Engineer: The target is a thioredoxin family protein from Comamonas, possibly just one domain of it: MSMGTRPGTTLWQPITDCADLQTRLPSAPTALVLWGGTHCGVCQAIAPRLAAMAAEHFPQLPLLYVDCQATPAACAQYGVFTLPVLRLYVNGHSALEYARAFGVAQVQQEVAAVLARLAALED

The starting binder is a nanobody of 116 residues: QVQLVESGGGLVQPRGSLRLSCAASGFTFDLVFMSWYRQAPGKEREMVSTILWFTGTTNYSDSVKGRFTISRDNAKNTVYLHMNSLKPEDTAVYYCNAISKKKNPWGQGTQVTVSS

How does it sit?

Analyst: Every structure and outcome here is computed, with binding effects predicted from modelled interfaces rather than measured. Numbering runs sequentially along each chain, not by an antibody scheme.

The binder's Phe33, Thr50 and Asn59 lie along the target's strand from His93 to Glu97, while its Val32, Leu52 and Phe54 meet the helix carrying the target's Val114, Arg117 and Leu118. CDR3 covers the target's Val90, Asn91 and His93 and reaches its tail at Asp123. The binder's Asp62 forms a salt bridge with the target's Arg100.

Engineer: How does a candidate with aspartate in place of Phe33, in CDR1, compare with the parent sequence, our best so far, in predicted affinity?

Analyst: It falls far short. The parent's ring packs against the target's Val90, His93, Ser94 and Ala95, whereas the candidate has no reliable pose. Aspartate probably leaves that surface poorly covered and brings a charge that is costly to bury.

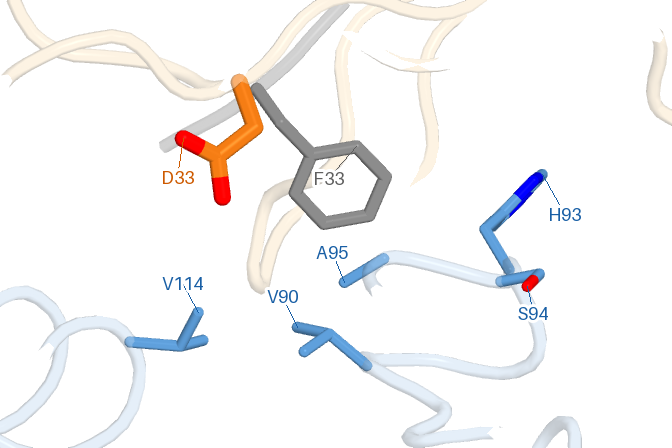
Aspartate in place of Phe33, overlaid on the parent's pose near the target's Val90 and His93 to Ala95, with the old side chain gray, the new one orange and target residues blue. Only one of the repeated predictions is pictured each time, with dashes for its possible hydrogen bonds; the text goes by what most predictions agree on, which may be fewer bonds.

Engineer: If built with glutamate in place of Leu31, also in CDR1, would it be expected to beat the parent?

Analyst: Probably not; it ranks far lower, with no convincing placement. Leu31 hydrogen-bonds to the target's Arg117 through its backbone, which glutamate could also do, so that contact doesn't explain the loss.

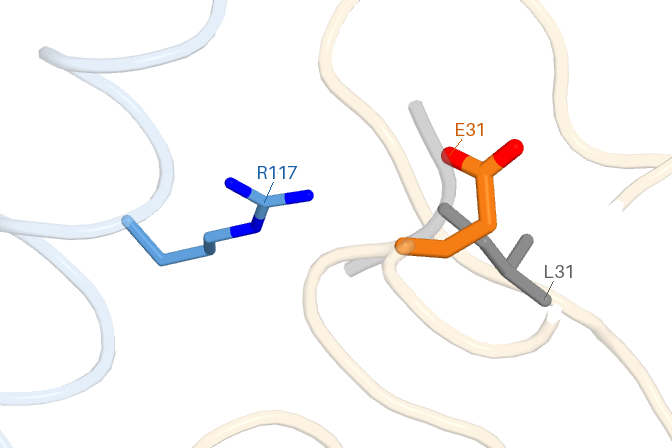
Glutamate in place of Leu31, with the target's Arg117.

Engineer: With valine in place of Asn59, in CDR2, does the modelled binder hold on more firmly?

Analyst: No, far less firmly. Asn59 hydrogen-bonds to the backbone of the target's Ala95 and Glu97 and rests against Leu96. Valine's side chain cannot make such bonds, which may be why its pose is uncertain.

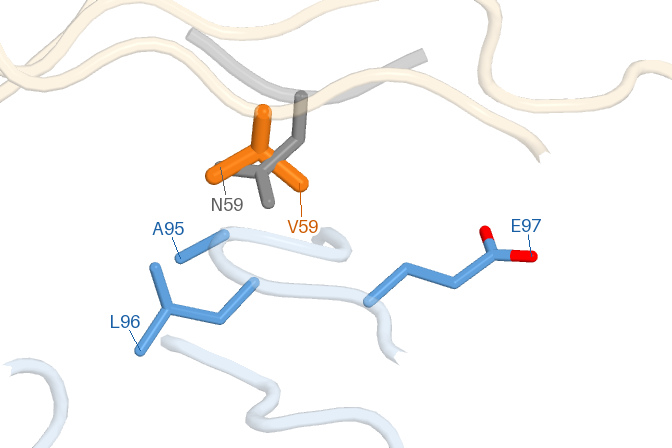
Valine in place of Asn59, with the target's Ala95, Leu96 and Glu97.

Engineer: Is it correct that leucine in place of Phe33 improves predicted binding?

Analyst: No, it underperforms badly, and no dependable pose emerges. Leucine is still hydrophobic, so the target's patch around Val90 and Ala95 seems to need something more, perhaps the breadth of a flat ring.

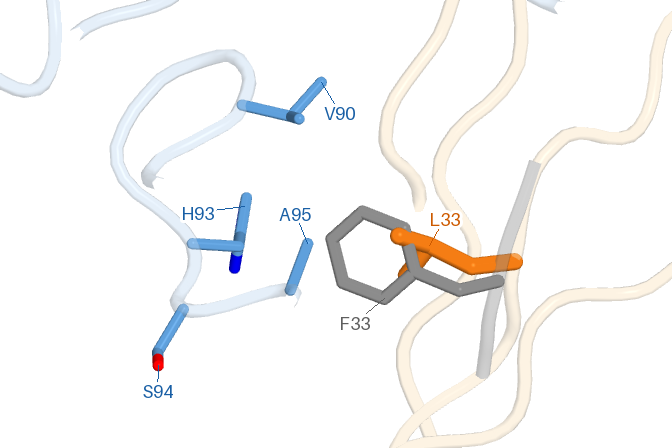
Leucine in place of Phe33, with the target's Val90 and His93 to Ala95.

Engineer: How does arginine in place of Asn59 compare in predicted affinity?

Analyst: It is far below the parent and cannot be placed with confidence. Arginine can donate hydrogen bonds, but is probably too long to meet the target's backbone where the short amide does.

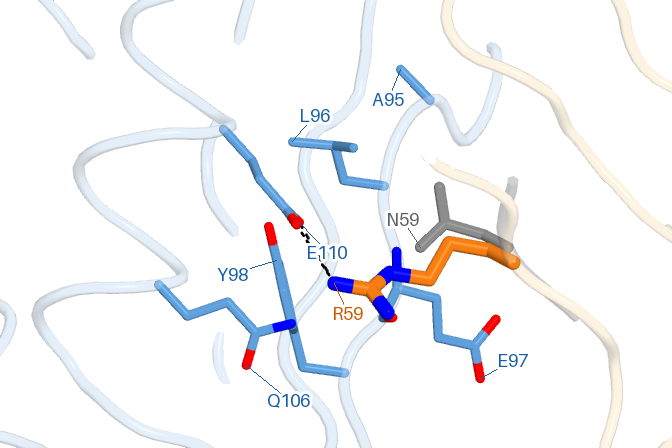
Arginine in place of Asn59, with the target's Ala95 to Tyr98, Gln106 and Glu110.

Engineer: Would proline in place of Phe54, in CDR2, be expected to beat the parent?

Analyst: Most likely, yes. Phenylalanine packs on the target's Ala113 and Arg117, while proline only grazes Arg117. Elsewhere, the binder's framework Tyr37 gains a hydrogen bond to the backbone of the target's Ser94, and its Met47 settles against that serine, although Asn59 loses its bond to the target's Ala95. Proline restricts backbone motion, so it may shape the loop for a better overall fit. This edit joins the parent sequence.

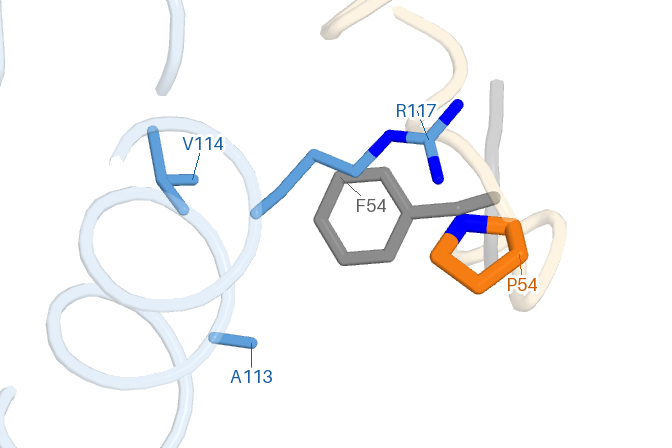
Proline in place of Phe54, with the target's Ala113, Val114 and Arg117.

Engineer: With leucine in place of Thr50, also in CDR2, is the predicted hold firmer?

Analyst: No, much weaker, and the pose is unresolved. Thr50 hydrogen-bonds to the backbone of the target's Ser94 and packs on Ala95. Leucine removes the hydroxyl and adds bulk, and either could spoil that close approach.

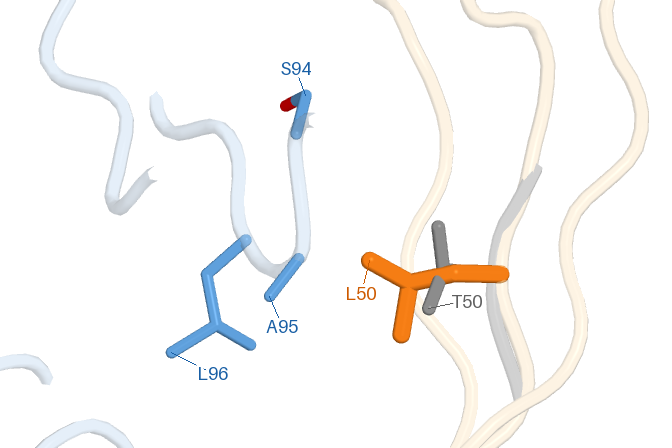
Leucine in place of Thr50, overlaid on the parent's pose by the target's Ser94, Ala95 and Leu96.

Engineer: Is it fair to say that lysine in place of Asn59 outperforms the parent in the predictions?

Analyst: No, it does far worse, with no trustworthy pose. Asn59 now packs on the target's Leu96 and Glu97 and bonds to the Glu97 backbone. Taken with valine and arginine, this suggests a need for a side chain both short and polar, despite the nearby acid.

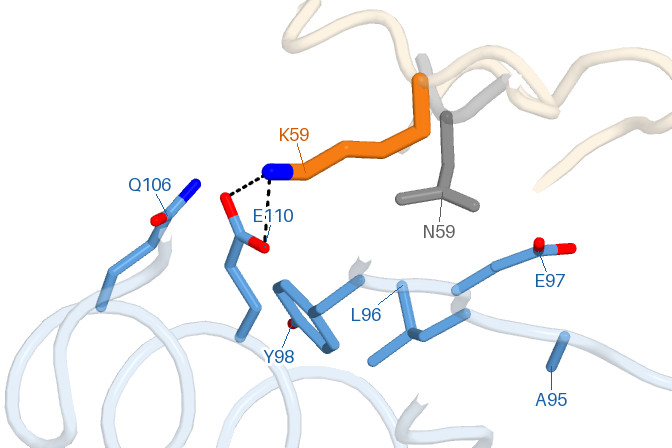
Lysine in place of Asn59, with the target's Ala95 to Tyr98, Gln106 and Glu110.

Engineer: Where does tyrosine in place of Phe29, in CDR1, stand in predicted affinity?

Analyst: It matches the parent closely. The backbone hydrogen bond from position 29 to the target's Arg117 gives way to glancing contact with Arg117 and Leu121, while the binder's Pro54 now packs on Arg117. These shifts may cancel, and the parent stays as it is.

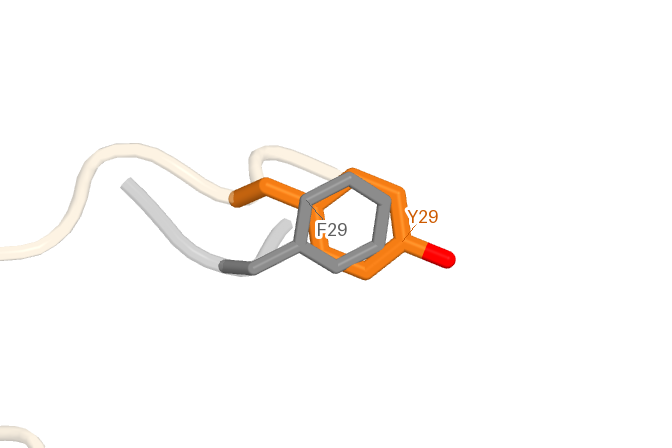
Tyrosine in place of Phe29, with no target residue near enough to be drawn.

Engineer: Would histidine in place of Leu52, in CDR2, be expected to bind better?

Analyst: Probably not; it falls far short. Leu52 packs against the target's Val114, and the histidine candidate finds no credible pose. A rigid, polar ring is likely a poor partner for that hydrophobic spot on the helix.

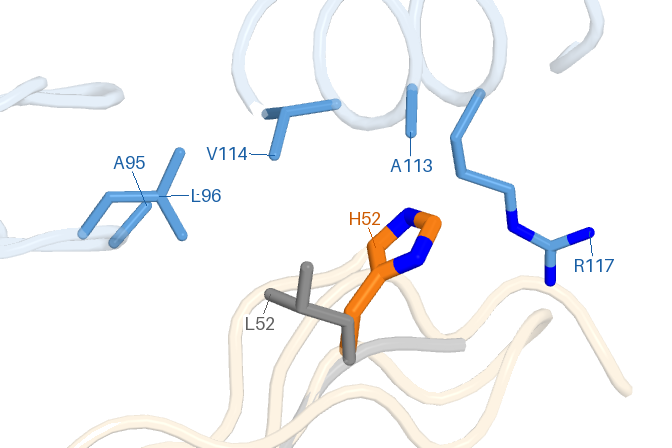
Histidine in place of Leu52, overlaid on the parent's pose near the target's Leu96, Val114 and Arg117.

Engineer: With the binder carrying isoleucine in place of Asn97, at the start of CDR3, is the modelled grip firmer?

Analyst: Yes, firmer. In the current parent, the asparagine only brushes the target's His93, whereas isoleucine packs against it. The binder's Thr50 also gains a hydrogen bond to the backbone of the target's Ala95, while Phe33 loses its packing on His93. A branched hydrocarbon plausibly covers the histidine ring better than an underused amide. The edit is carried forward.

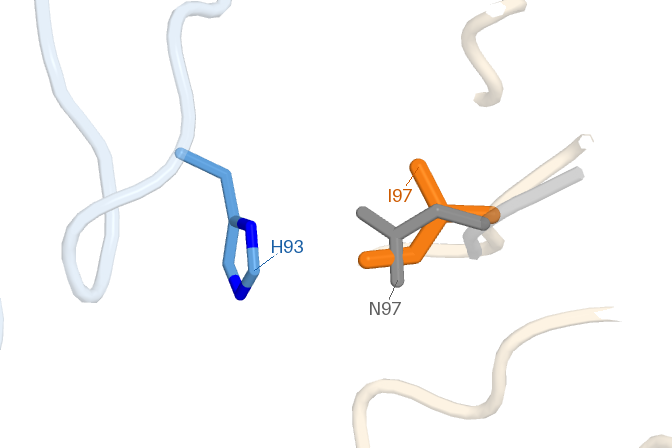
Isoleucine in place of Asn97, with the target's His93.

Engineer: Is it correct that arginine in place of Lys101, in CDR3, raises predicted affinity?

Analyst: No, it lowers it. Lysine packs on the target's Leu118 and Leu121 and hydrogen-bonds to the backbone of both. Arginine keeps the Leu121 contacts and picks up packing on Glu122, but lets go of Leu118. The charge is unchanged, so the fit at the helix end is the likelier cause.

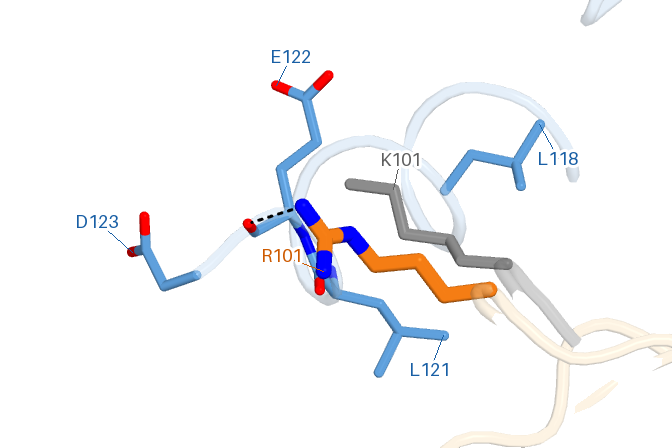
Arginine in place of Lys101, with the target's Leu118 and Leu121 to Asp123.

Engineer: How does arginine in place of Phe33 compare in predicted binding?

Analyst: It trails far behind, without a settled pose. Phe33 still packs on the target's Val90, Ser94 and Ala95, and a long, flexible, charged side chain probably cannot reproduce the ring's fit.

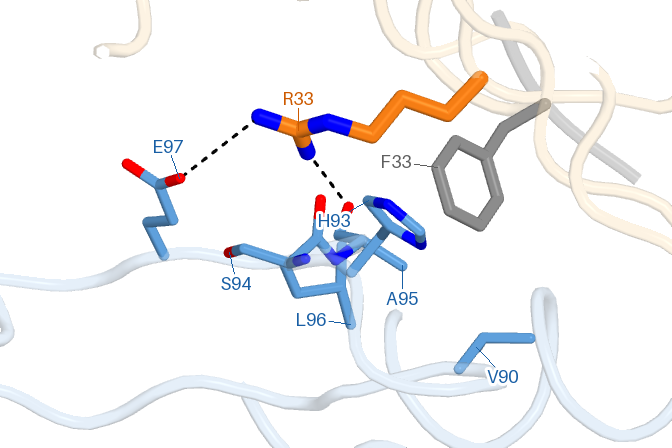
Arginine in place of Phe33, with the target's Val90 and His93 to Glu97.

Engineer: Would threonine in place of Asn104, in CDR3, be expected to beat the parent?

Analyst: Probably not; it ranks lower. Both residues pack on the target's His93, but the binder's Ser100 loses its backbone hydrogen bond to the target's Asn91. Asparagine may support the loop shape that allows that bond.

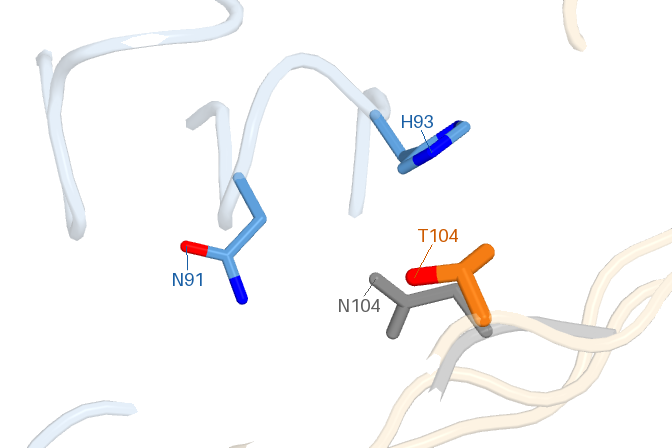
Threonine in place of Asn104, with the target's Asn91 and His93.

Engineer: With arginine in place of Ser35, in CDR1, and valine in place of Ile97, is the predicted hold firmer?

Analyst: No, far weaker, and the placement is unreliable. Ser35 sits just at the edge of contact with the target's Ser94, and Ile97 packs on its His93. Arginine may crowd the strand, or valine may cover the histidine less well; the effects cannot be separated.

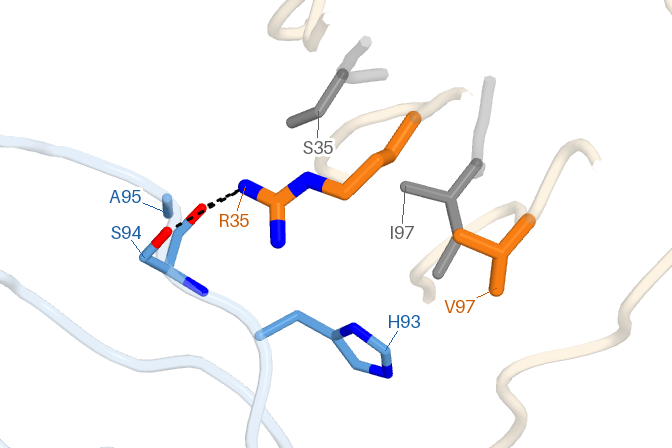
Arginine in place of Ser35 and valine in place of Ile97, with the target's His93 to Ala95.

Engineer: Is it fair to say that phenylalanine in place of Trp53, in CDR2, improves predicted binding?

Analyst: No, it is on par. Either ring merely skims the target's Arg117, so ring size seems to matter little here. The parent keeps tryptophan.

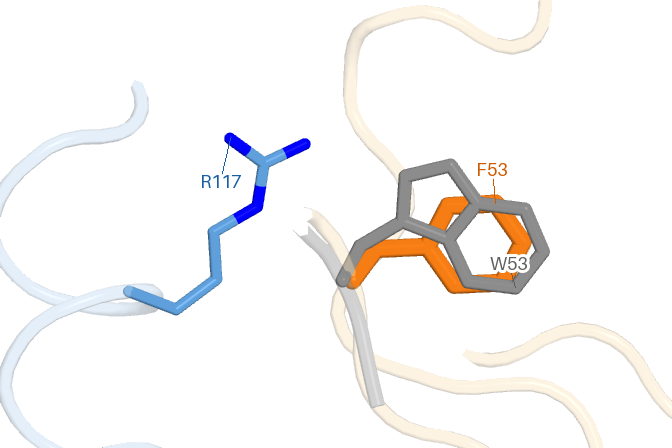
Phenylalanine in place of Trp53, with the target's Arg117.

Engineer: How do methionine in place of Leu31 and histidine in place of Phe33 together compare in predicted affinity?

Analyst: They fall far below the parent, leaving no clear pose. At stake are Leu31's backbone bond to the target's Arg117 and Phe33's packing on its Val90, Ser94 and Ala95. A smaller, polar ring may cover that patch poorly, but both positions have proved sensitive, so neither edit alone takes the blame.

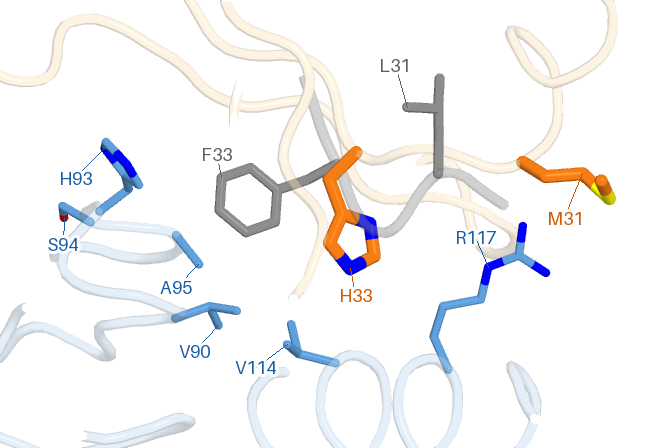
Methionine in place of Leu31 and histidine in place of Phe33, overlaid on the parent's pose near the target's Val90, His93 to Ala95 and Arg117.

Engineer: Would a binder with tryptophan in place of Phe29 and valine in place of Ile99, in CDR3, be expected to beat the parent?

Analyst: Most likely, yes. Trp29 retains the backbone bond to the target's Arg117, and Val99 packs on its Val90 and His93 as isoleucine does. The binder's Phe33 regains packing on His93, and its Lys101 adds a backbone hydrogen bond to the target's Asn91. Smaller valine might let the loops settle closer, but neither edit is tested alone. Both are kept.

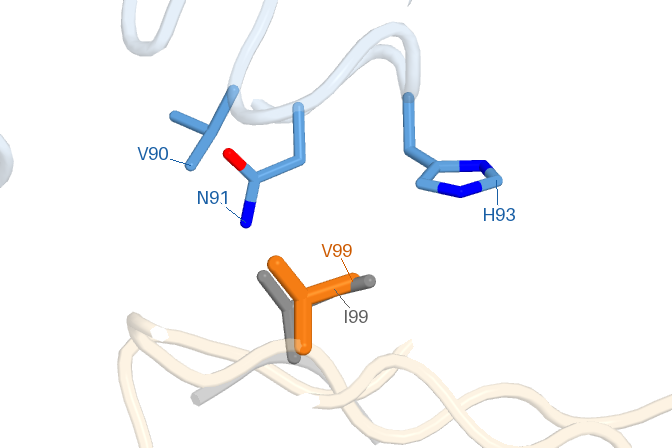
Valine in place of Ile99, with the target's Val90, Asn91 and His93.

Engineer: Which design comes out best overall?

Analyst: That last candidate, carrying Trp29, Pro54, Ile97 and Val99. It has a confident modelled interface and is predicted to bind far better than the start.

Its sequence is: QVQLVESGGGLVQPRGSLRLSCAASGFTWDLVFMSWYRQAPGKEREMVSTILWPTGTTNYSDSVKGRFTISRDNAKNTVYLHMNSLKPEDTAVYYCIAVSKKKNPWGQGTQVTVSS

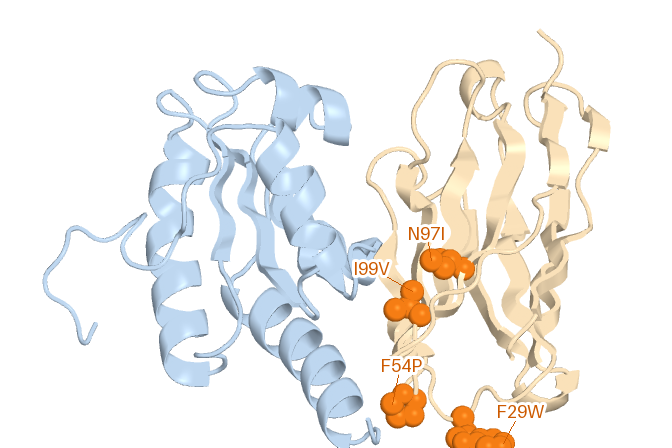
The whole final complex, with the target pale blue, the binder pale orange and the side chains that differ from the start as orange spheres.

Engineer: So what does this target want from a binder?

Analyst: The predictions favor short polar side chains, the binder's Thr50 and Asn59, bonding to the backbone of the target's strand, helped by framework Tyr37. They favor hydrophobic cover beside it: phenylalanine at binder position 33, and branched Ile97 and Val99 against the target's His93.

Toward the target's helix, they favor the binder's Leu31, Leu52 against Val114, proline at 54 and lysine at 101. Asparagine at 104 seems to support CDR3. Positions 29 and 53 tolerate the other aromatic rings tried.

They argue against replacing Phe33, putting long charged or purely hydrophobic side chains at 59, leucine at 50, histidine at 52 or an acid at 31. Even keeping the charge or hydrophobicity is no guarantee, since this surface appears to select for shape as well.